Engineer: The target is an ArsR family transcriptional regulator from Chloroflexota, possibly one domain of it: MARKTILHRLFSSKARAQLVTALFSDPEREYYMRELARATGQVVGSVQRELDNLEEMNLVVSQRRANAKFYRANRNHYLYQEMKSIVAKTTGADNGVPPVKTP

The starting design is a 91-residue minibinder: SEEEFLEFMRELFRFLLDTADKYGLDGREFLALIFAFVEAADMIEDGEEATYESVRRILKEAGLLKSDFPPEERREIQYQIERLKEMLEAQ

Computed backbone of the complex, before any changes:
């Protein structure tokens, strides 16, 4: 039986990397499932499975409020700072240029 | 052993970040370095031999490595792959 590492599960696919990127780029923001589906271009079922995997690794936490479930990066994870730094380097793609945001 | 694995992952992530800074890797080059270690982990889990040459080949195929790392960096990469193997086999 093959064992999967945190490294493998985080960076084995473009869609998974995009999900990790979204969550760790703005770790204080909480997201609905559908927001994350839009951000990754994935169907909800696939995003749910990946979120379940990330919760199992303790990299994501979820909380129910009212009738909705919210997800965010687990800021208390042992690897939190390293994950933030990795995402920052890979999300920017080029040094010193932040994601474009037009006023 | 989960604590040991998490400590190794933290060390590996810091090593990758430090390598990117030391050699001025841009985001694309850094991502390729990460993927090389992901592939090394896959090779190890499949029972294949993973070494510095495995990482070098992946980076070269991606068009991101024009020359070898210095000998001391090659040894560090090899060491990290050996640590990765130990941690995966202990799981």
């Amino acid at each position: 039986m093959a064992r999967k590492t945190i490294l493998h599960r985080l960076f084995s696919s473009k869609a998974r990397a995009q999900l990790v990127t979204a969550l760790f780029s703005d770790p204080e923001r909480e997201y609905y499932m559908r927001e994350l589906a839009r951000a990754t271009g994935q169907v909800v079922g696939s995003v749910q499975r990946e979120l379940d995997n990330l919760e199992e690794m303790n990299l994501v936490v979820s909380q129910r409020r009212a009738n909705a479930k919210f997800y965010r990066a687990n800021r208390n994870h042992y690897l939190y700072q390293e994950m933030k730094s990795i995402v920052a380097k890979t999300t920017g793609a080029d040094n010193g240029v932040p994601p474009v945001k037009t006023p | 052993s989960e604590e040991e694995f998490l400590e190794f992952m933290r060390e590996l992530f810091r090593f990758l970040l430090d390598t990117a800074d030391k050699y001025g890797l841009d985001g694309r080059e850094f991502l390729a370095l990460i993927f090389a270690f992901v592939e090394a982990a896959d090779m190890i889990e499949d029972g294949e031999e993973a070494t510095y040459e495995s990482v070098r080949r992946i980076l070269k195929e991606a068009g991101l490595l024009k020359s070898d790392f210095p000998p001391e960096e090659r040894r560090e990469i090899q060491y990290q792959i050996e640590r990765l193997k130990e941690m995966l086999e202990a799981q």

Where do they meet?

Analyst: Mainly along binder helices 1 and 2. They cover a hydrophobic target patch including Leu7, Phe11, Leu79 and Ile86, bordered by His8, Tyr78, Glu82 and Lys89. All structures and binding changes here are computed, not measured. Each step is compared with the baseline, the best design so far.

Engineer: I'm thinking about F30Y for the binder. Worth it?

Analyst: Probably not; binding is predicted to fall. Phe30, in helix 2, rests against the target's Ile86, Lys89 and Thr90, whereas the tyrosine variant cannot be placed reliably. The added hydroxyl may suit that largely nonpolar contact poorly.

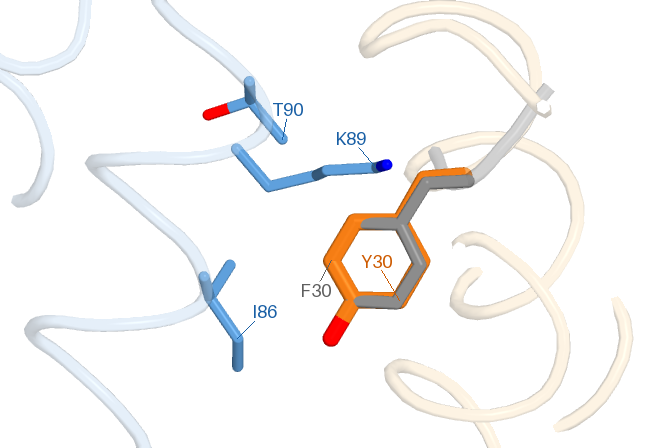
F30Y, with the old side chain gray, the new one orange and target Ile86, Lys89 and Thr90 blue. Dashes in these pictures mark polar contacts in a single prediction; the description keeps to bonds found in a majority of the models.

Engineer: Is the V38A variant predicted to be the better binder?

Analyst: No, predicted comparable. Val38, in helix 2, touches target Leu7 and His8. The smaller alanine keeps only Leu7, suggesting that this His8 contact contributes little. Valine stays.

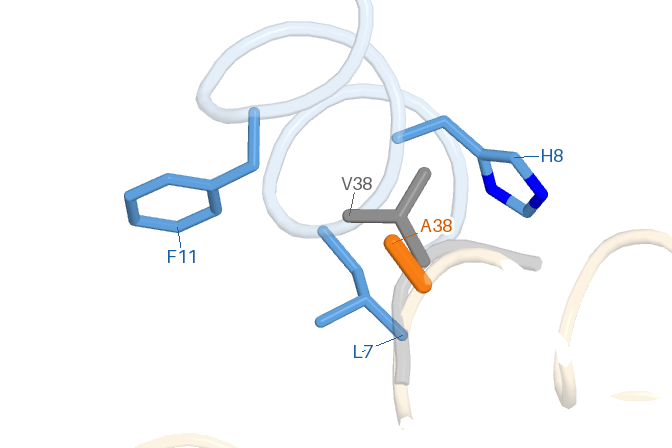
V38A beside target Leu7, His8 and Phe11.

Engineer: Does L17E enhance affinity over the baseline?

Analyst: No, predicted affinity is diminished. Leu17, in helix 1, lies against target Ser85, Ile86 and Lys89. Glutamate hydrogen-bonds to Ser85 and still reaches Lys89, but loses Ile86. The polar bond apparently cannot replace that hydrophobic packing.

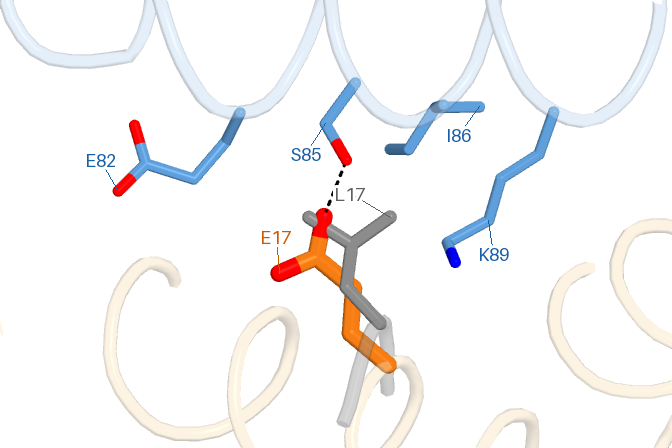
L17E with target Glu82, Ser85, Ile86 and Lys89.

Engineer: Are A41S and E82D worth making together?

Analyst: Not for binding; no change is expected. Neither Ala41 in helix 2 nor the binder's own Glu82 in helix 4 has a steady target contact. Ser41 only grazes target His8, and Asp82 stays unengaged.

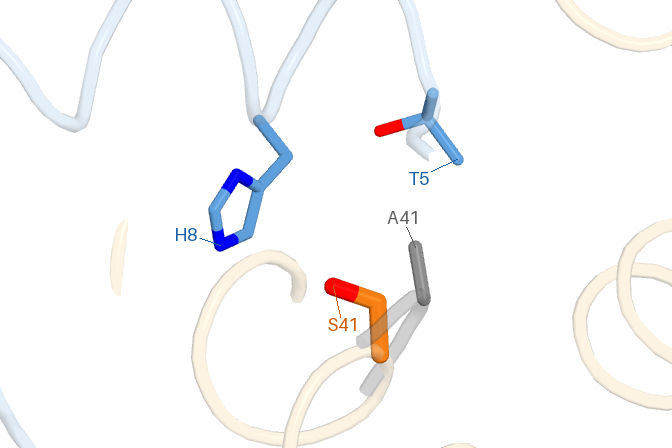
A41S near target Thr5 and His8.

Engineer: Would F37W make a better binder?

Analyst: No, it is predicted to be comparable. Both rings at this helix 2 position merely brush target Leu7, so the extra bulk seems to find little to grip.

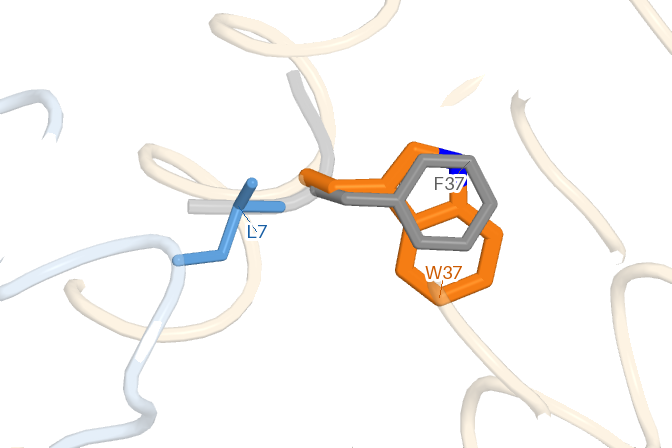
F37W next to target Leu7.

Engineer: Does pairing F13Y with A20N raise affinity?

Analyst: No, predicted affinity drops sharply. In helix 1, Phe13 nestles among target Leu7, Leu79, Glu82 and Ile86, while Ala20 touches Lys89. The variant has no dependable bound arrangement. Burying a hydroxyl at position 13 is a plausible cost, but the two changes cannot be separated.

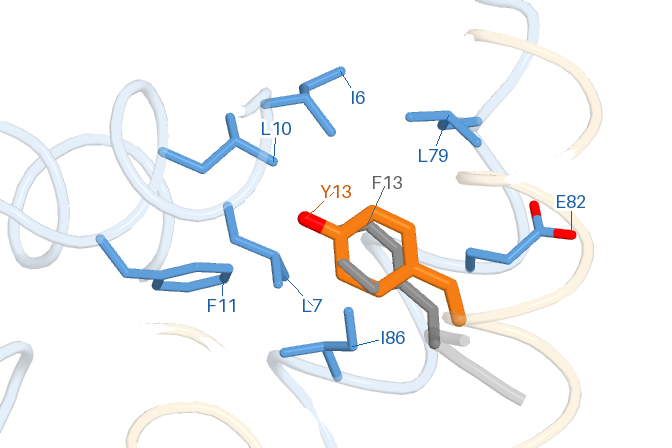
F13Y among target Leu7, Phe11, Leu79, Glu82 and Ile86.

Engineer: What about L6Q with L88I? Worth it?

Analyst: Probably, yes. A gain in binding is predicted, and this becomes the baseline. Gln6 in helix 1 keeps leucine's contact with target Tyr78, and Ile88 in helix 4 keeps the one with Thr5. Binder Leu17 gains target Glu82, while binder Arg10 stops packing against Tyr78. These shifts don't clearly explain the gain, and neither change can be credited alone.

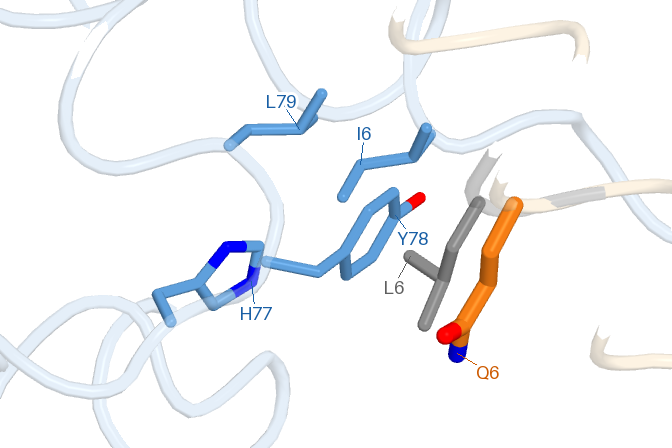
L6Q with target Ile6, His77, Tyr78 and Leu79.

Engineer: On this baseline, is F30Y predicted to be better?

Analyst: No, predicted worse. This time tyrosine retains phenylalanine's contacts with target Ile86, Lys89 and Thr90, and the backbone of binder Leu25 gains a hydrogen bond to Lys89. But binder Leu17 loses target Glu82, Ser85 and Ile86. Accommodating the hydroxyl may disturb neighbouring packing.

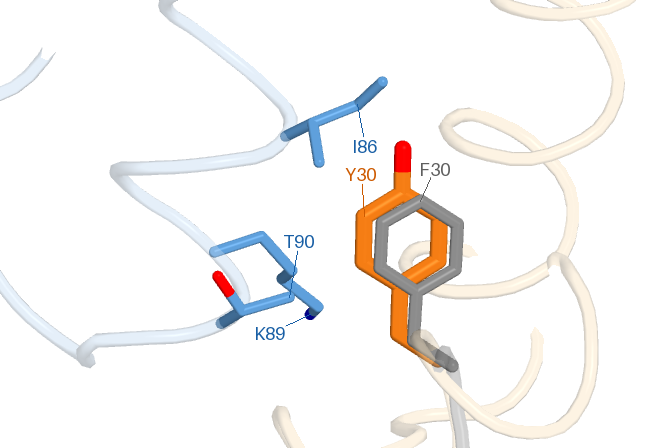
F30Y beside target Ile86, Lys89 and Thr90.

Engineer: Do R28Y and I88N together enhance affinity?

Analyst: No, computed affinity is diminished. In helix 2, Arg28 only skims target Ala93 and Asn95, whereas tyrosine lies against Ala93 and Asp94 and hydrogen-bonds to the Asp94 backbone. However, binder Asn88 loses isoleucine's contact with target Thr5. Binder Phe13 also loses target Phe11, and binder Asp42 loses a salt bridge to target Lys4. The losses may outweigh the gains, though neither change is isolated.

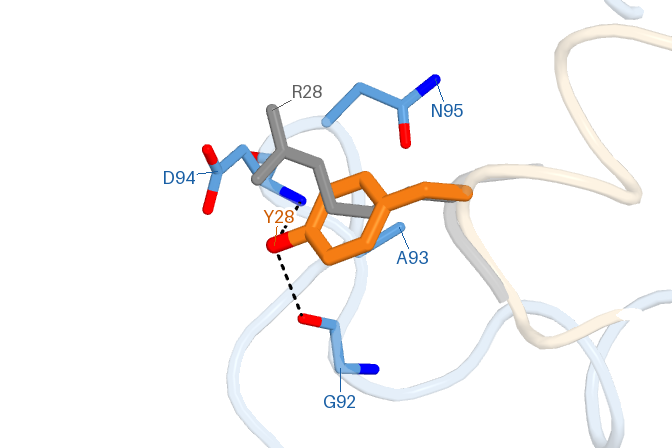
R28Y near target Gly92, Ala93, Asp94 and Asn95.

Engineer: I'm considering L31K. Is it worthwhile?

Analyst: Probably, yes. Stronger binding is predicted, so it joins the baseline. Leu31, in helix 2, touches target Thr90 and Asn95; lysine keeps only Thr90. Elsewhere, binder Phe13 gains target Met83, binder Asp42 settles against target His8, and binder Glu45 hydrogen-bonds to the backbone of target Thr5. Lysine may suit this edge because its carbon chain can pack while its charge stays in water.

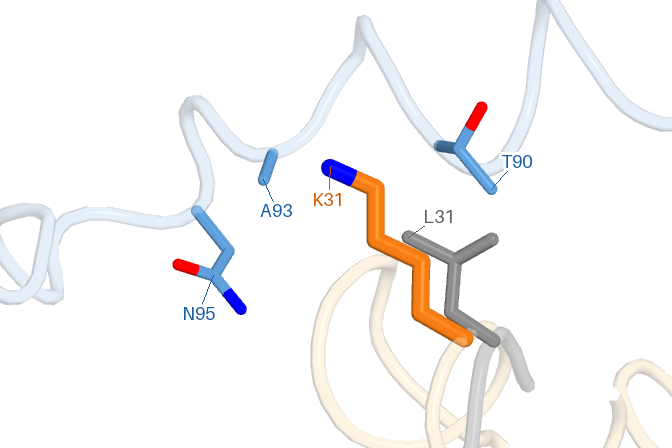
L31K with target Thr90, Ala93 and Asn95.

Engineer: Is the A20G variant the better binder here?

Analyst: No, predicted comparable. Glycine gives up alanine's contact with target Lys89, and binder Glu45 loses its bond to the target backbone. Neither appears essential. Alanine stays.

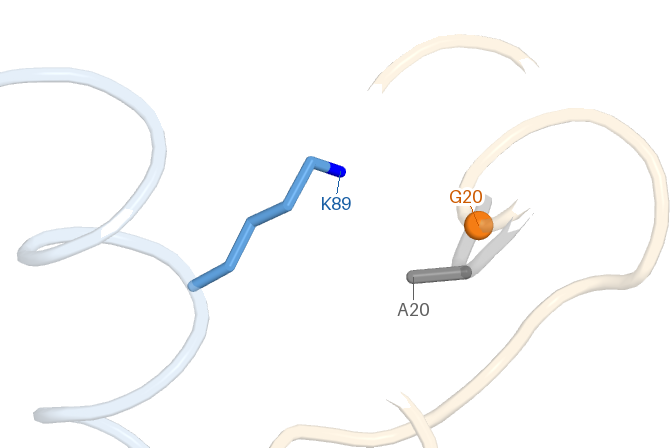
A20G beside target Lys89.

Engineer: Does F5M show enhanced affinity over the baseline?

Analyst: Yes, predicted affinity is enhanced, and the change is carried forward. Phe5, in helix 1, touches target Thr5, while methionine has no lasting target contact. Binder Met9 now reaches target Thr5 and Leu7, although Asp42 and Glu45 lose the contacts they gained with L31K. Removing the ring may let Met9 settle closer, which would be an indirect benefit.

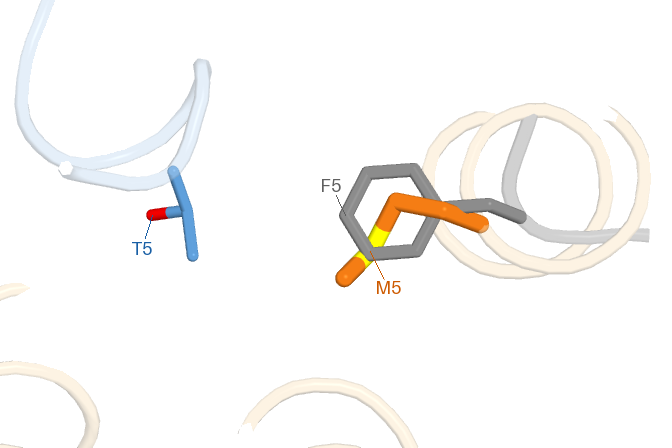
F5M near target Thr5.

Engineer: Is P71E worth making?

Analyst: Not for binding; no change is expected. Neither proline nor glutamate at this helix 4 position engages the target, so the baseline stands.

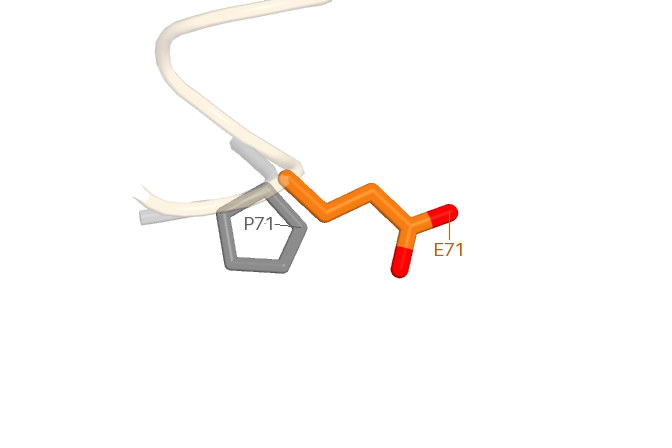
P71E, with no target residue close enough to be drawn.

Engineer: Is F30D predicted to bind better?

Analyst: No, predicted far worse. Aspartate removes the ring that covers target Ile86, Lys89 and Thr90, and no reliable complex emerges. Even with Lys89 nearby, a short, charged side chain probably cannot replace that nonpolar surface. As with tyrosine, added polarity seems unwelcome here.

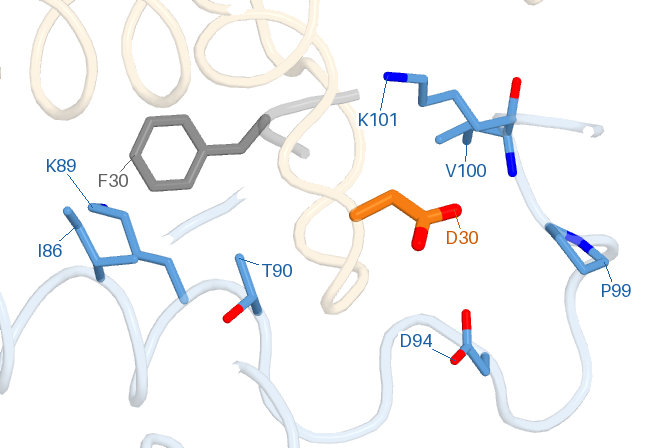
F30D laid onto the earlier design's pose, with target residues including Ile86, Lys89 and Thr90.

Engineer: Does A50P improve affinity?

Analyst: No, modelled affinity is comparable. The position lies in a binder loop, where neither alanine nor proline holds a target contact. Alanine is retained.

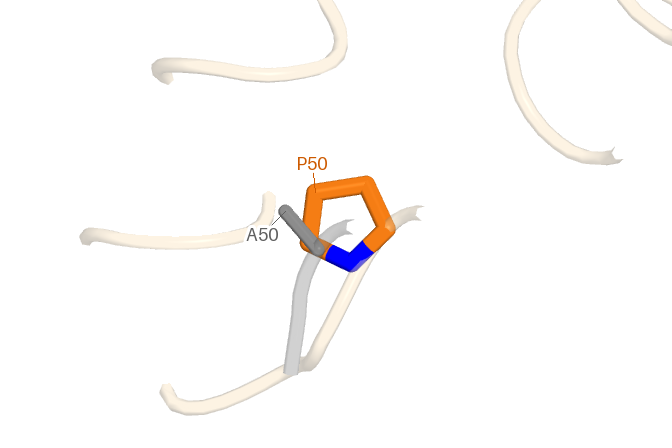
A50P, with no target residue near enough to show.

Engineer: How about Q80N? Worth it?

Analyst: Not for binding, which is expected to stay about the same. Shortening this helix 4 amide neither makes nor breaks a steady target contact, and glutamine remains.

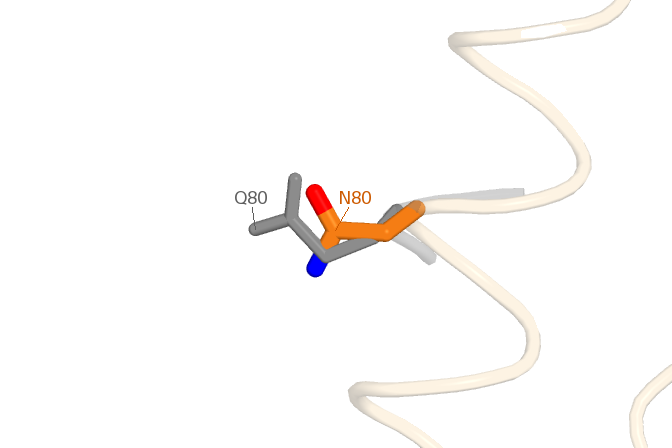
Q80N, with no target residue within drawing range.

Engineer: Is the F35L variant predicted to be better?

Analyst: No, predicted comparable. Phe35, in helix 2, touches target Phe11 in the starting design but no longer does so steadily in the baseline. Leucine restores that contact without evident benefit and is not kept.

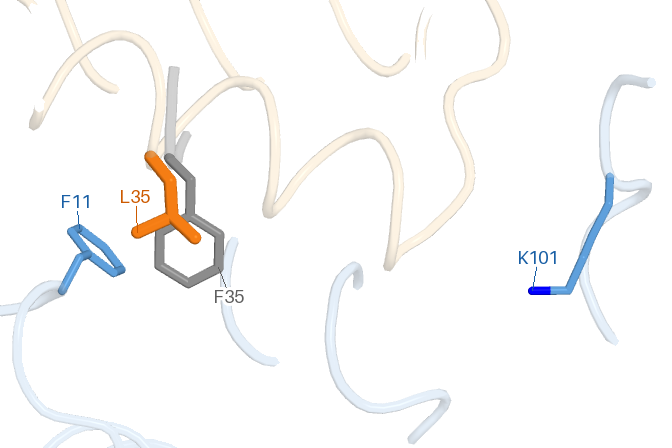
F35L with target Phe11 and Lys101.

Engineer: Which design comes out best overall?

Analyst: The one carrying F5M, L6Q, L31K and L88I. It is predicted to bind far better than the start, with a confidently modelled interface: SEEEMQEFMRELFRFLLDTADKYGLDGREFKALIFAFVEAADMIEDGEEATYESVRRILKEAGLLKSDFPPEERREIQYQIERLKEMIEAQ

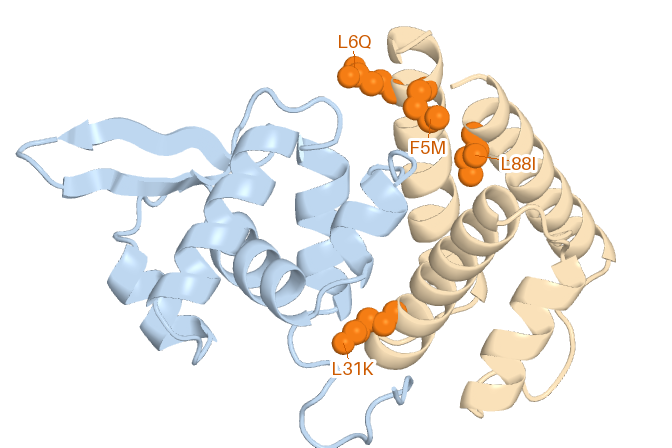
The whole final complex, with the target pale blue, the binder pale orange and side chains that differ from the start as orange spheres.

Engineer: So what does this target want from a binder?

Analyst: The predictions favor a hydrophobic centre. Binder Phe13 reaches target Leu7, Leu10, Phe11, Leu79, Met83 and Ile86. Binder Leu17 and Phe30 cover the region around target Ile86 and Lys89, while binder Met9, Ile34 and Val38 cover the side with Leu7 and Phe11.

Around that centre, the modelled interface pairs charges: binder Arg14 with target Glu82, Asp21 with target Lys89, and Glu45 with target Lys4. Binder Asp42 hydrogen-bonds to target His8. No step changes those residues, so their individual worth is unknown.

At the binder's edges, the predictions favor flexible Met5 and Lys31, plus Gln6 and Ile88 as a pair. Changes at positions with little or no target contact generally make no predicted difference. What the predictions argue against is polarity in the centre: glutamate at 17, tyrosine or aspartate at 30, and tyrosine at 13, at least when combined with asparagine at 20.